Researcher: The target is Gar1, an H/ACA RNA-protein complex protein from Candidatus Thorarchaeota. The site is a patch of strands and neighbouring loops, and the binder is an antibody Fv.

Target: MPECDILRRLGKVLHISKRGSVILRTDKTPPVGSRSIVLDKKAQEVGVIIDVFGPVKEPYVAIRPRRDFDTSKLVGQMLYLKKK

Starting antibody: VH: EVQLVQSGAEVKKPGESLKISCKGSGYTFSDYYIGWVRQMPGKGLEWMGDIDLENSIITYSEKFKVQVTISADKSISTAYLQWSSLKASDTAMYYCARSNPEYYYGGGFALDYWGQGTLVTVSS VL: DIVMTQTPLSLSVTPGQPASISCRSSQSLPEGIGGPYLHWYLQKPGQSPQLLIYKASNRASGVPDRFSGSGSGTDFTLKISRVEAEDVGVYYCSQDDHDGGTFGQGTKVEIK

Structure prediction before any mutation:
Amino acid sequence: MPECDILRRLGKVLHISKRGSVILRTDKTPPVGSRSIVLDKKAQEVGVIIDVFGPVKEPYVAIRPRRDFDTSKLVGQMLYLKKK
Amino acid sequence: EVQLVQSGAEVKKPGESLKISCKGSGYTFSDYYIGWVRQMPGKGLEWMGDIDLENSIITYSEKFKVQVTISADKSISTAYLQWSSLKASDTAMYYCARSNPEYYYGGGFALDYWGQGTLVTVSS
Amino acid sequence: DIVMTQTPLSLSVTPGQPASISCRSSQSLPEGIGGPYLHWYLQKPGQSPQLLIYKASNRASGVPDRFSGSGSGTDFTLKISRVEAEDVGVYYCSQDDHDGGTFGQGTKVEIK
């Protein structure tokens, strides 16, 4: 089951925070930390989830981008959770 | 052990430039943010800004964003705070401190280790 | 910008008695995993600040269990169950988020 899954939809990017976190909303709480790798639509690694906050039902998710990742074109883009 | 060691006290005149430093040791420097905090004589703490050392993203408090420049040299595990033209009102203690942006394990931007401070005195 | 307001600004406590410091934010602070982005620091006389409590209620490493934090939304409290001489100093709350941080104005705690 883990090895068969590829991508799971996470949410569309709302904005990039002042500290450079990628902020989106999602309809279910994702895992946080090293198990929470986030990919773009081309399956390129964007970063990892570092925070889930705000409303319980549709929480905000903060993603710390990986080293030297250009986040400038992510707003409005759908991001995905990497599955094992 | 985690340490942040700041450069020594400075006595300057108005109009002079200054760059003070904060060197981190005992941890992987680039995994953390380094923040700068001002404390004017007899006053409270003021967050000035920080730098995400992994992504080189610098965030300033609105109050300070035109007054100072934050930078780093990752090859020597050192962050910097600098003024192009000091004013007497810049007289203060300046602290660096680190934070881990990984919220659950790292304290959610909490400043967990602090440097010893750098006293900057600007007077005629 | 979020304004953090501490009360009282000064507190004189008999040794062994409890102390309580309030921190109010101008906006509701969203909760993250492990609590809101609300932190407490102590600056002892002549020293650098030190982290006491992070995410409202979590004690930092090495902090005695007589210190506790609580609260949510706009209202947060730091409690010292029995004040000791080493607890003298200025206590600051702060909020942080993905856009930056703000300190409260500080509460000076003295022994009377």

Modeller: All structures and outcomes here are computed, with none measured experimentally. Numbering runs sequentially along each chain. Antibody residues are labelled heavy or light, and unlabelled residues are Gar1's.

Researcher: Heavy Glu54 lies against Arg64 and Arg67, and heavy Asn55 hydrogen-bonds to the Pro65 backbone. What do heavy E54Y and N55Q, both in CDR-H2, do?

Modeller: This mutant ranks better and becomes the current lead. The tyrosine rests against Arg64, Arg66 and Arg67 and makes a backbone hydrogen bond with Asp68, while the glutamine simply touches Pro65. Aromatic rings suit arginine's flat, charged end, which may explain the gain, though this pairing isolates neither mutation.

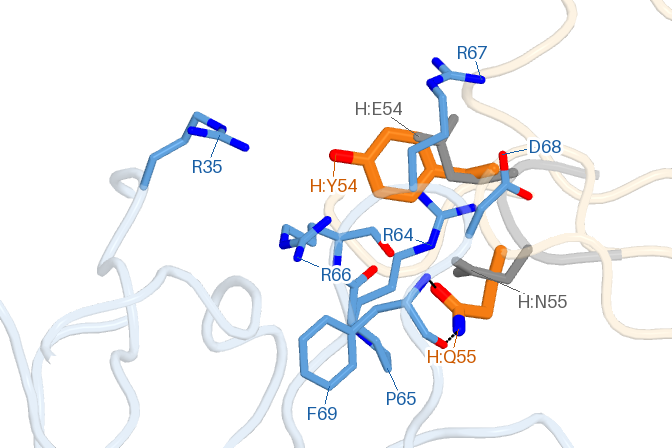
Heavy E54Y and N55Q, old side chains gray and new ones orange, with target residues including Arg64, Pro65 and Arg67 in blue. Here and below, any dashes link polar atoms that lie close in one sampled model; a bond that most other predictions lack is treated as absent in the text.

Researcher: What if heavy Y54T and Q55L replace that tyrosine along the arginines and the glutamine on Pro65?

Modeller: The mutant is predicted to bind far more weakly. Threonine hydrogen-bonds to Arg64 and leucine touches Arg64 and Pro65, but neither reaches Arg66, Arg67 or Asp68. Losing that coverage probably hurts.

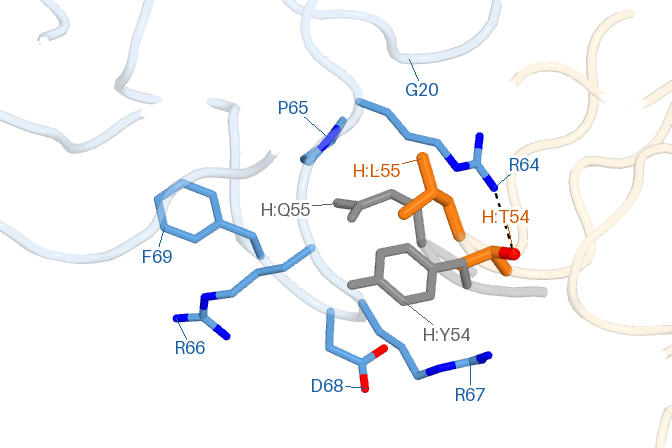
Heavy Y54T and Q55L near Gar1's Arg64 through Phe69.

Researcher: Heavy Asp50 in CDR-H2 forms a salt bridge with Arg19, and heavy Asn100 in CDR-H3 grazes Arg64. How about heavy D50Y with N100Q?

Modeller: That ranks far worse. No reliable arrangement of the complex emerges, so the new contacts are unknown. Replacing Arg19's charge partner with a bulky ring is a plausible cause.

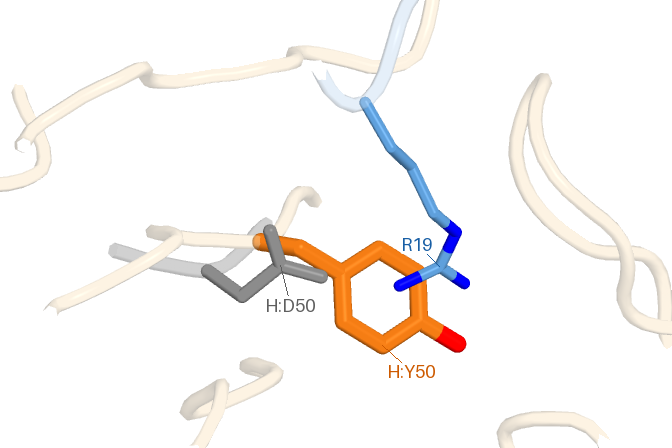
Heavy D50Y beside Gar1's Arg19.

Researcher: And heavy G106W in CDR-H3 with light E31W in CDR-L1? The glycine has no lasting target contact, and the glutamate only brushes Phe53 and Gly54.

Modeller: Together they are predicted to be harmful. The heavy tryptophan finds no consistent partner, and the light one bonds to Gly54 only through its backbone. The rings seem to add bulk without useful packing.

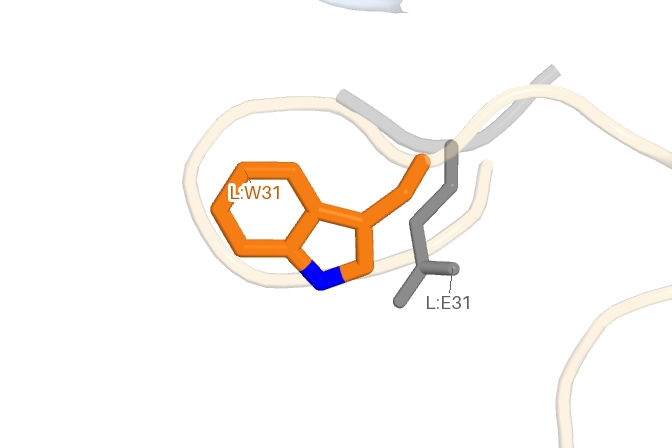
Light E31W, with no target residue near enough to show.

Researcher: Heavy Tyr33 in CDR-H1 touches Arg19 and hydrogen-bonds to its backbone, while heavy Pro101 in CDR-H3 sits against Ile50 and Arg64. What follows from heavy Y33L and P101L?

Modeller: The antibody is predicted to bind more weakly. Heavy Leu33 loses hold of Gar1, heavy Leu101 scarcely reaches Arg64, and heavy Glu102 loses its salt bridge to Arg64. New packing by heavy Tyr103 apparently cannot offset these losses.

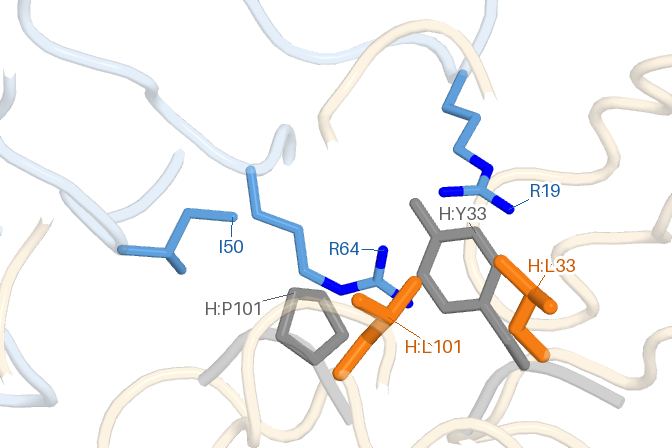
Heavy Y33L and P101L with Gar1's Arg19, Ile50 and Arg64.

Researcher: Heavy Gln55 touches Pro65, and light Lys55 in CDR-L2 forms a salt bridge with Asp51. What about heavy Q55H plus light K55N?

Modeller: They rank worse. Histidine contacts Arg64 and hydrogen-bonds to the Pro65 backbone, but Asp51 loses both the salt bridge and its bond to the light Ile33 backbone. Those losses likely outweigh the gain.

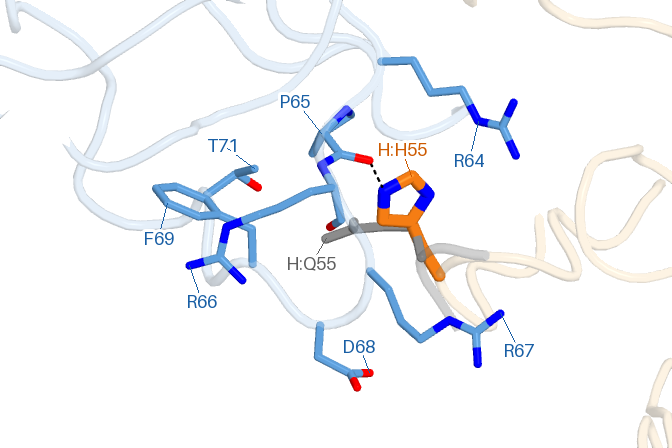
Heavy Q55H near Gar1's Arg64 and Pro65.

Researcher: Heavy Phe109 in CDR-H3 leans on Arg19, and light Gly32 in CDR-L1 skims Asp51, Val52 and Phe53. How do heavy F109Q and light G32R fare?

Modeller: The pair is predicted to be damaging. The new arginine forms a salt bridge with Asp51 and touches Phe53, but the glutamine hardly meets Arg19, and heavy Asp31 and heavy Glu102 lose their bonds to Arg64. Either the missing ring or the larger light-chain residue could be responsible.

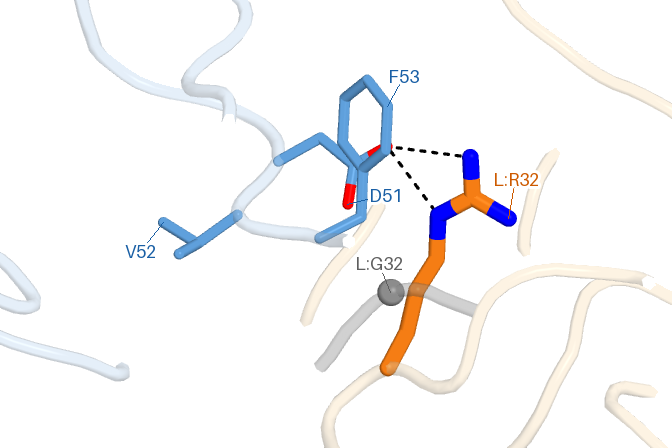
Light G32R beside Gar1's Asp51, Val52 and Phe53.

Researcher: What about light E31Q alone, at the glutamate that brushes Phe53 and Gly54?

Modeller: It ranks worse. A backbone hydrogen bond with Gly54 appears, while the salt bridge from heavy Glu102 to Arg64 disappears. Negative charge may suit this arginine-rich site, but the local contacts don't explain the result.

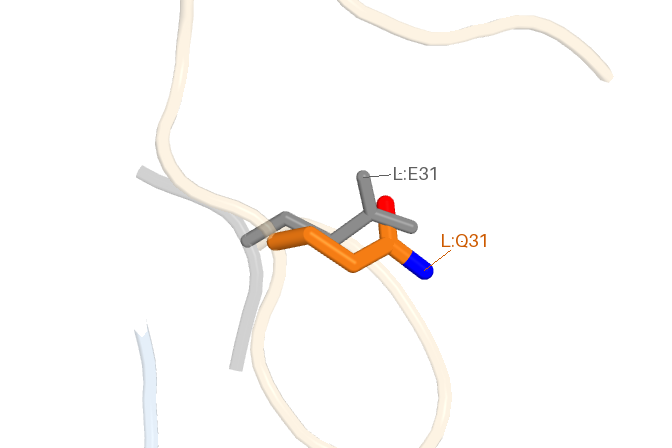
Light E31Q, with no target residue within drawing range.

Researcher: Heavy Tyr54 lies along Arg64, Arg66 and Arg67. What does heavy Y54D do?

Modeller: This mutant is predicted to bind more weakly. Aspartate forms salt bridges with Arg64 and Arg67, yet the ring's packing goes, as do hydrogen bonds from heavy Ser30 and heavy Asp31 to those arginines. Here, broad contact seems worth more than matching charge.

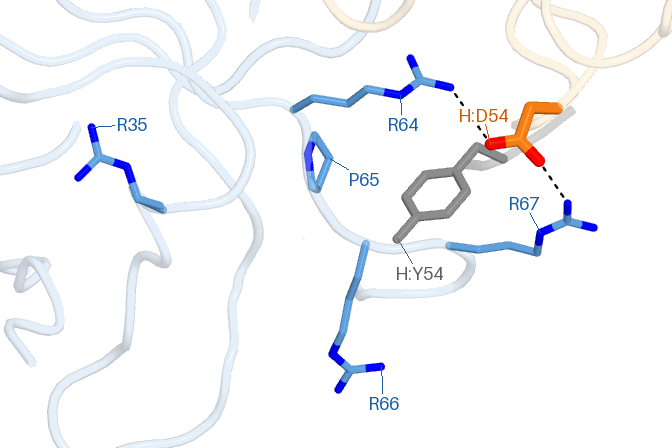
Heavy Y54D with Gar1's Arg35 and Arg64 through Arg67.

Researcher: And heavy P101F with F109N? The proline contacts Ile50 and Arg64, and the existing phenylalanine contacts Arg19.

Modeller: The combination is predicted to be harmful. Heavy Phe101 rests on Arg64, but heavy Asn109 only grazes Arg19, and Arg64 loses its bonds to heavy Asp31 and heavy Glu102. Removing the ring beside Arg19 is again a suspect.

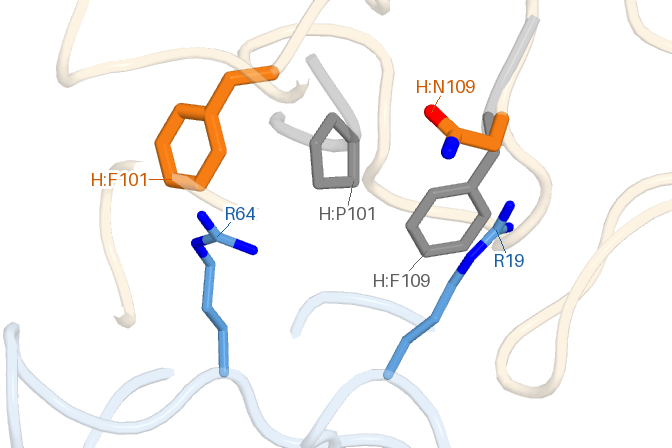
Heavy P101F and F109N near Gar1's Arg19 and Arg64, with the old binder overlaid on the new pose.

Researcher: Suppose heavy P101F, at that same proline, accompanies light H98L in CDR-L3. The histidine hydrogen-bonds to Ser21, touches Ile50 and Ala62, and holds Ser17 and Arg19 through its backbone.

Modeller: That ranks about the same, so the current lead stays. Leucine keeps the backbone bonds and contacts Phe53 and Ala62, while heavy Phe101 touches Ile50 and Arg64. The Ser21 bond looks dispensable, perhaps because nonpolar packing compensates.

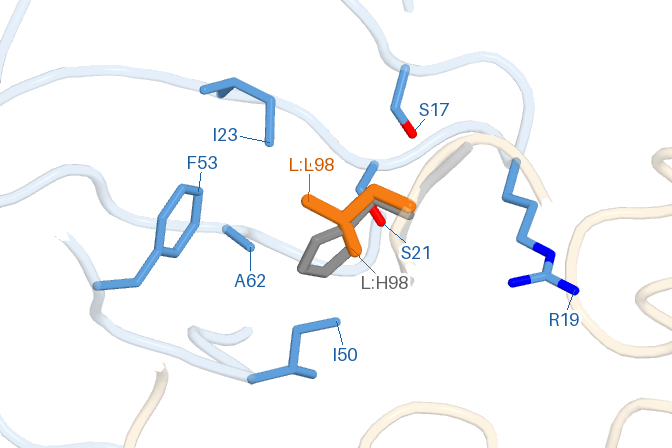
Light H98L among Gar1's Ser21, Ile50, Phe53 and Ala62.

Researcher: How does light G32L fare alone, where the glycine skims Asp51 through Phe53?

Modeller: It is predicted to be severely damaging, and the complex cannot be placed reliably. The loop may need glycine's small size or flexibility, which would also fit the arginine mutant.

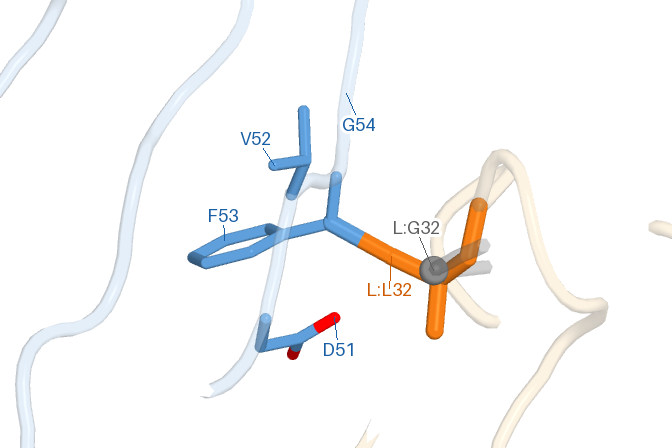
Light G32L beside Gar1's Asp51 through Gly54.

Researcher: Heavy Gln55 rests on Pro65. What happens with heavy Q55N?

Modeller: It is predicted to bind more tightly and becomes the current lead. Asparagine regains the hydrogen bond to the Pro65 backbone, probably because its shorter side chain places the amide well. Only heavy E54Y now differs from the start, so the tyrosine earns credit for the earlier gain.

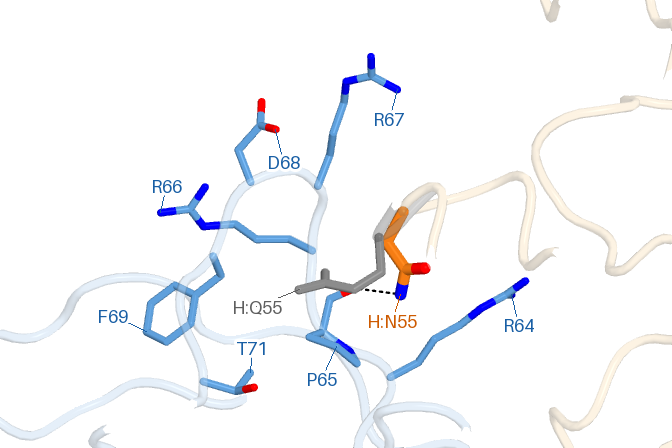
Heavy Q55N near Gar1's Arg64, Pro65 and Arg66.

Researcher: Heavy Phe109 contacts Arg19. Light His98 now hydrogen-bonds to Ser21 and Asp51 amid Ile50, Phe53 and Ala62. What about heavy F109Y with light H98F?

Modeller: The pair is predicted to be advantageous, and both join the current lead. Tyrosine stays against Arg19. Phenylalanine gives up histidine's side-chain hydrogen bonds but keeps its backbone bonds and nonpolar neighbours. A hydrophobic ring may suit that patch better, though neither mutation is isolated.

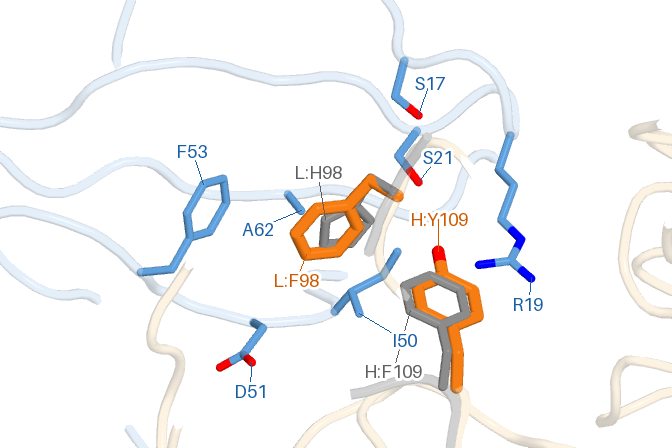
Heavy F109Y and light H98F with Gar1's Arg19, Ile50, Phe53 and Ala62.

Researcher: Heavy Asp52 in CDR-H2 forms a salt bridge with Arg64, while light Ala56 in CDR-L2 has no persistent target contact. What do heavy D52Q and light A56T do?

Modeller: That mutant ranks worse. Glutamine hydrogen-bonds to the Arg19 backbone instead, threonine finds no partner, and Arg64 also loses contact with heavy Asp31 and heavy Tyr33. The missing salt bridge is the likeliest cause.

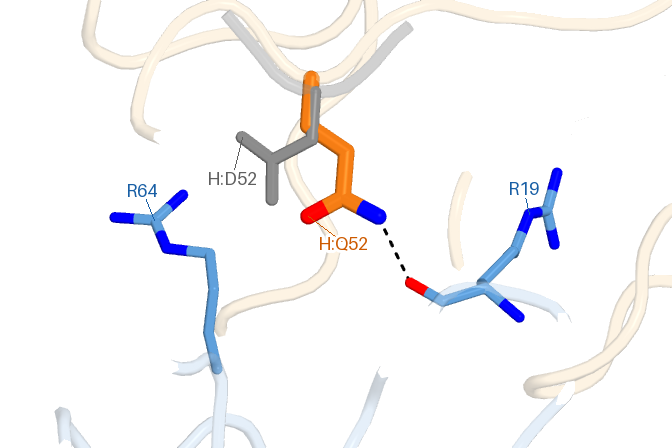
Heavy D52Q with Gar1's Arg19 and Arg64.

Researcher: Which design is best overall?

Modeller: The one carrying heavy E54Y, heavy F109Y and light H98F. It ranks far better than the start, with a confidently predicted interface.

Final antibody: VH: EVQLVQSGAEVKKPGESLKISCKGSGYTFSDYYIGWVRQMPGKGLEWMGDIDLYNSIITYSEKFKVQVTISADKSISTAYLQWSSLKASDTAMYYCARSNPEYYYGGGYALDYWGQGTLVTVSS VL: DIVMTQTPLSLSVTPGQPASISCRSSQSLPEGIGGPYLHWYLQKPGQSPQLLIYKASNRASGVPDRFSGSGSGTDFTLKISRVEAEDVGVYYCSQDDFDGGTFGQGTKVEIK

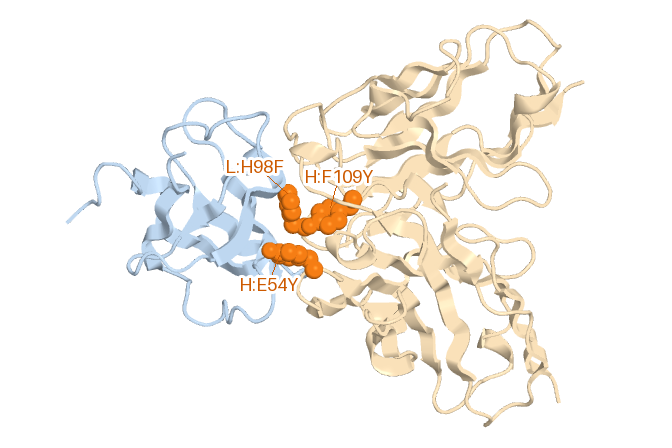
The final complex, with Gar1 pale blue, the antibody pale orange and side chains changed from the start as orange spheres.

Researcher: So what does Gar1 want from a binder?

Modeller: The predictions favor both acids and aromatic rings around its arginines. Arg19 takes heavy Asp50, light Asp96 and a ring at heavy 109. Arg64 takes heavy Asp52, heavy Glu102 and tyrosines at heavy 33 and 54, with heavy Asn55 bonding to the neighbouring Pro65 backbone. Light Lys55 pairs with Asp51, and a hydrophobic side chain at light 98 suits Ile50, Phe53 and Ala62.

The predictions argue against enlarging light Gly32, neutralizing light Glu31 or trading heavy Tyr54 for a small acid. On the less direct evidence of paired mutations, they also discourage removing the charges at heavy 50, heavy 52 and light 55, or replacing the ring at heavy 109 with an amide.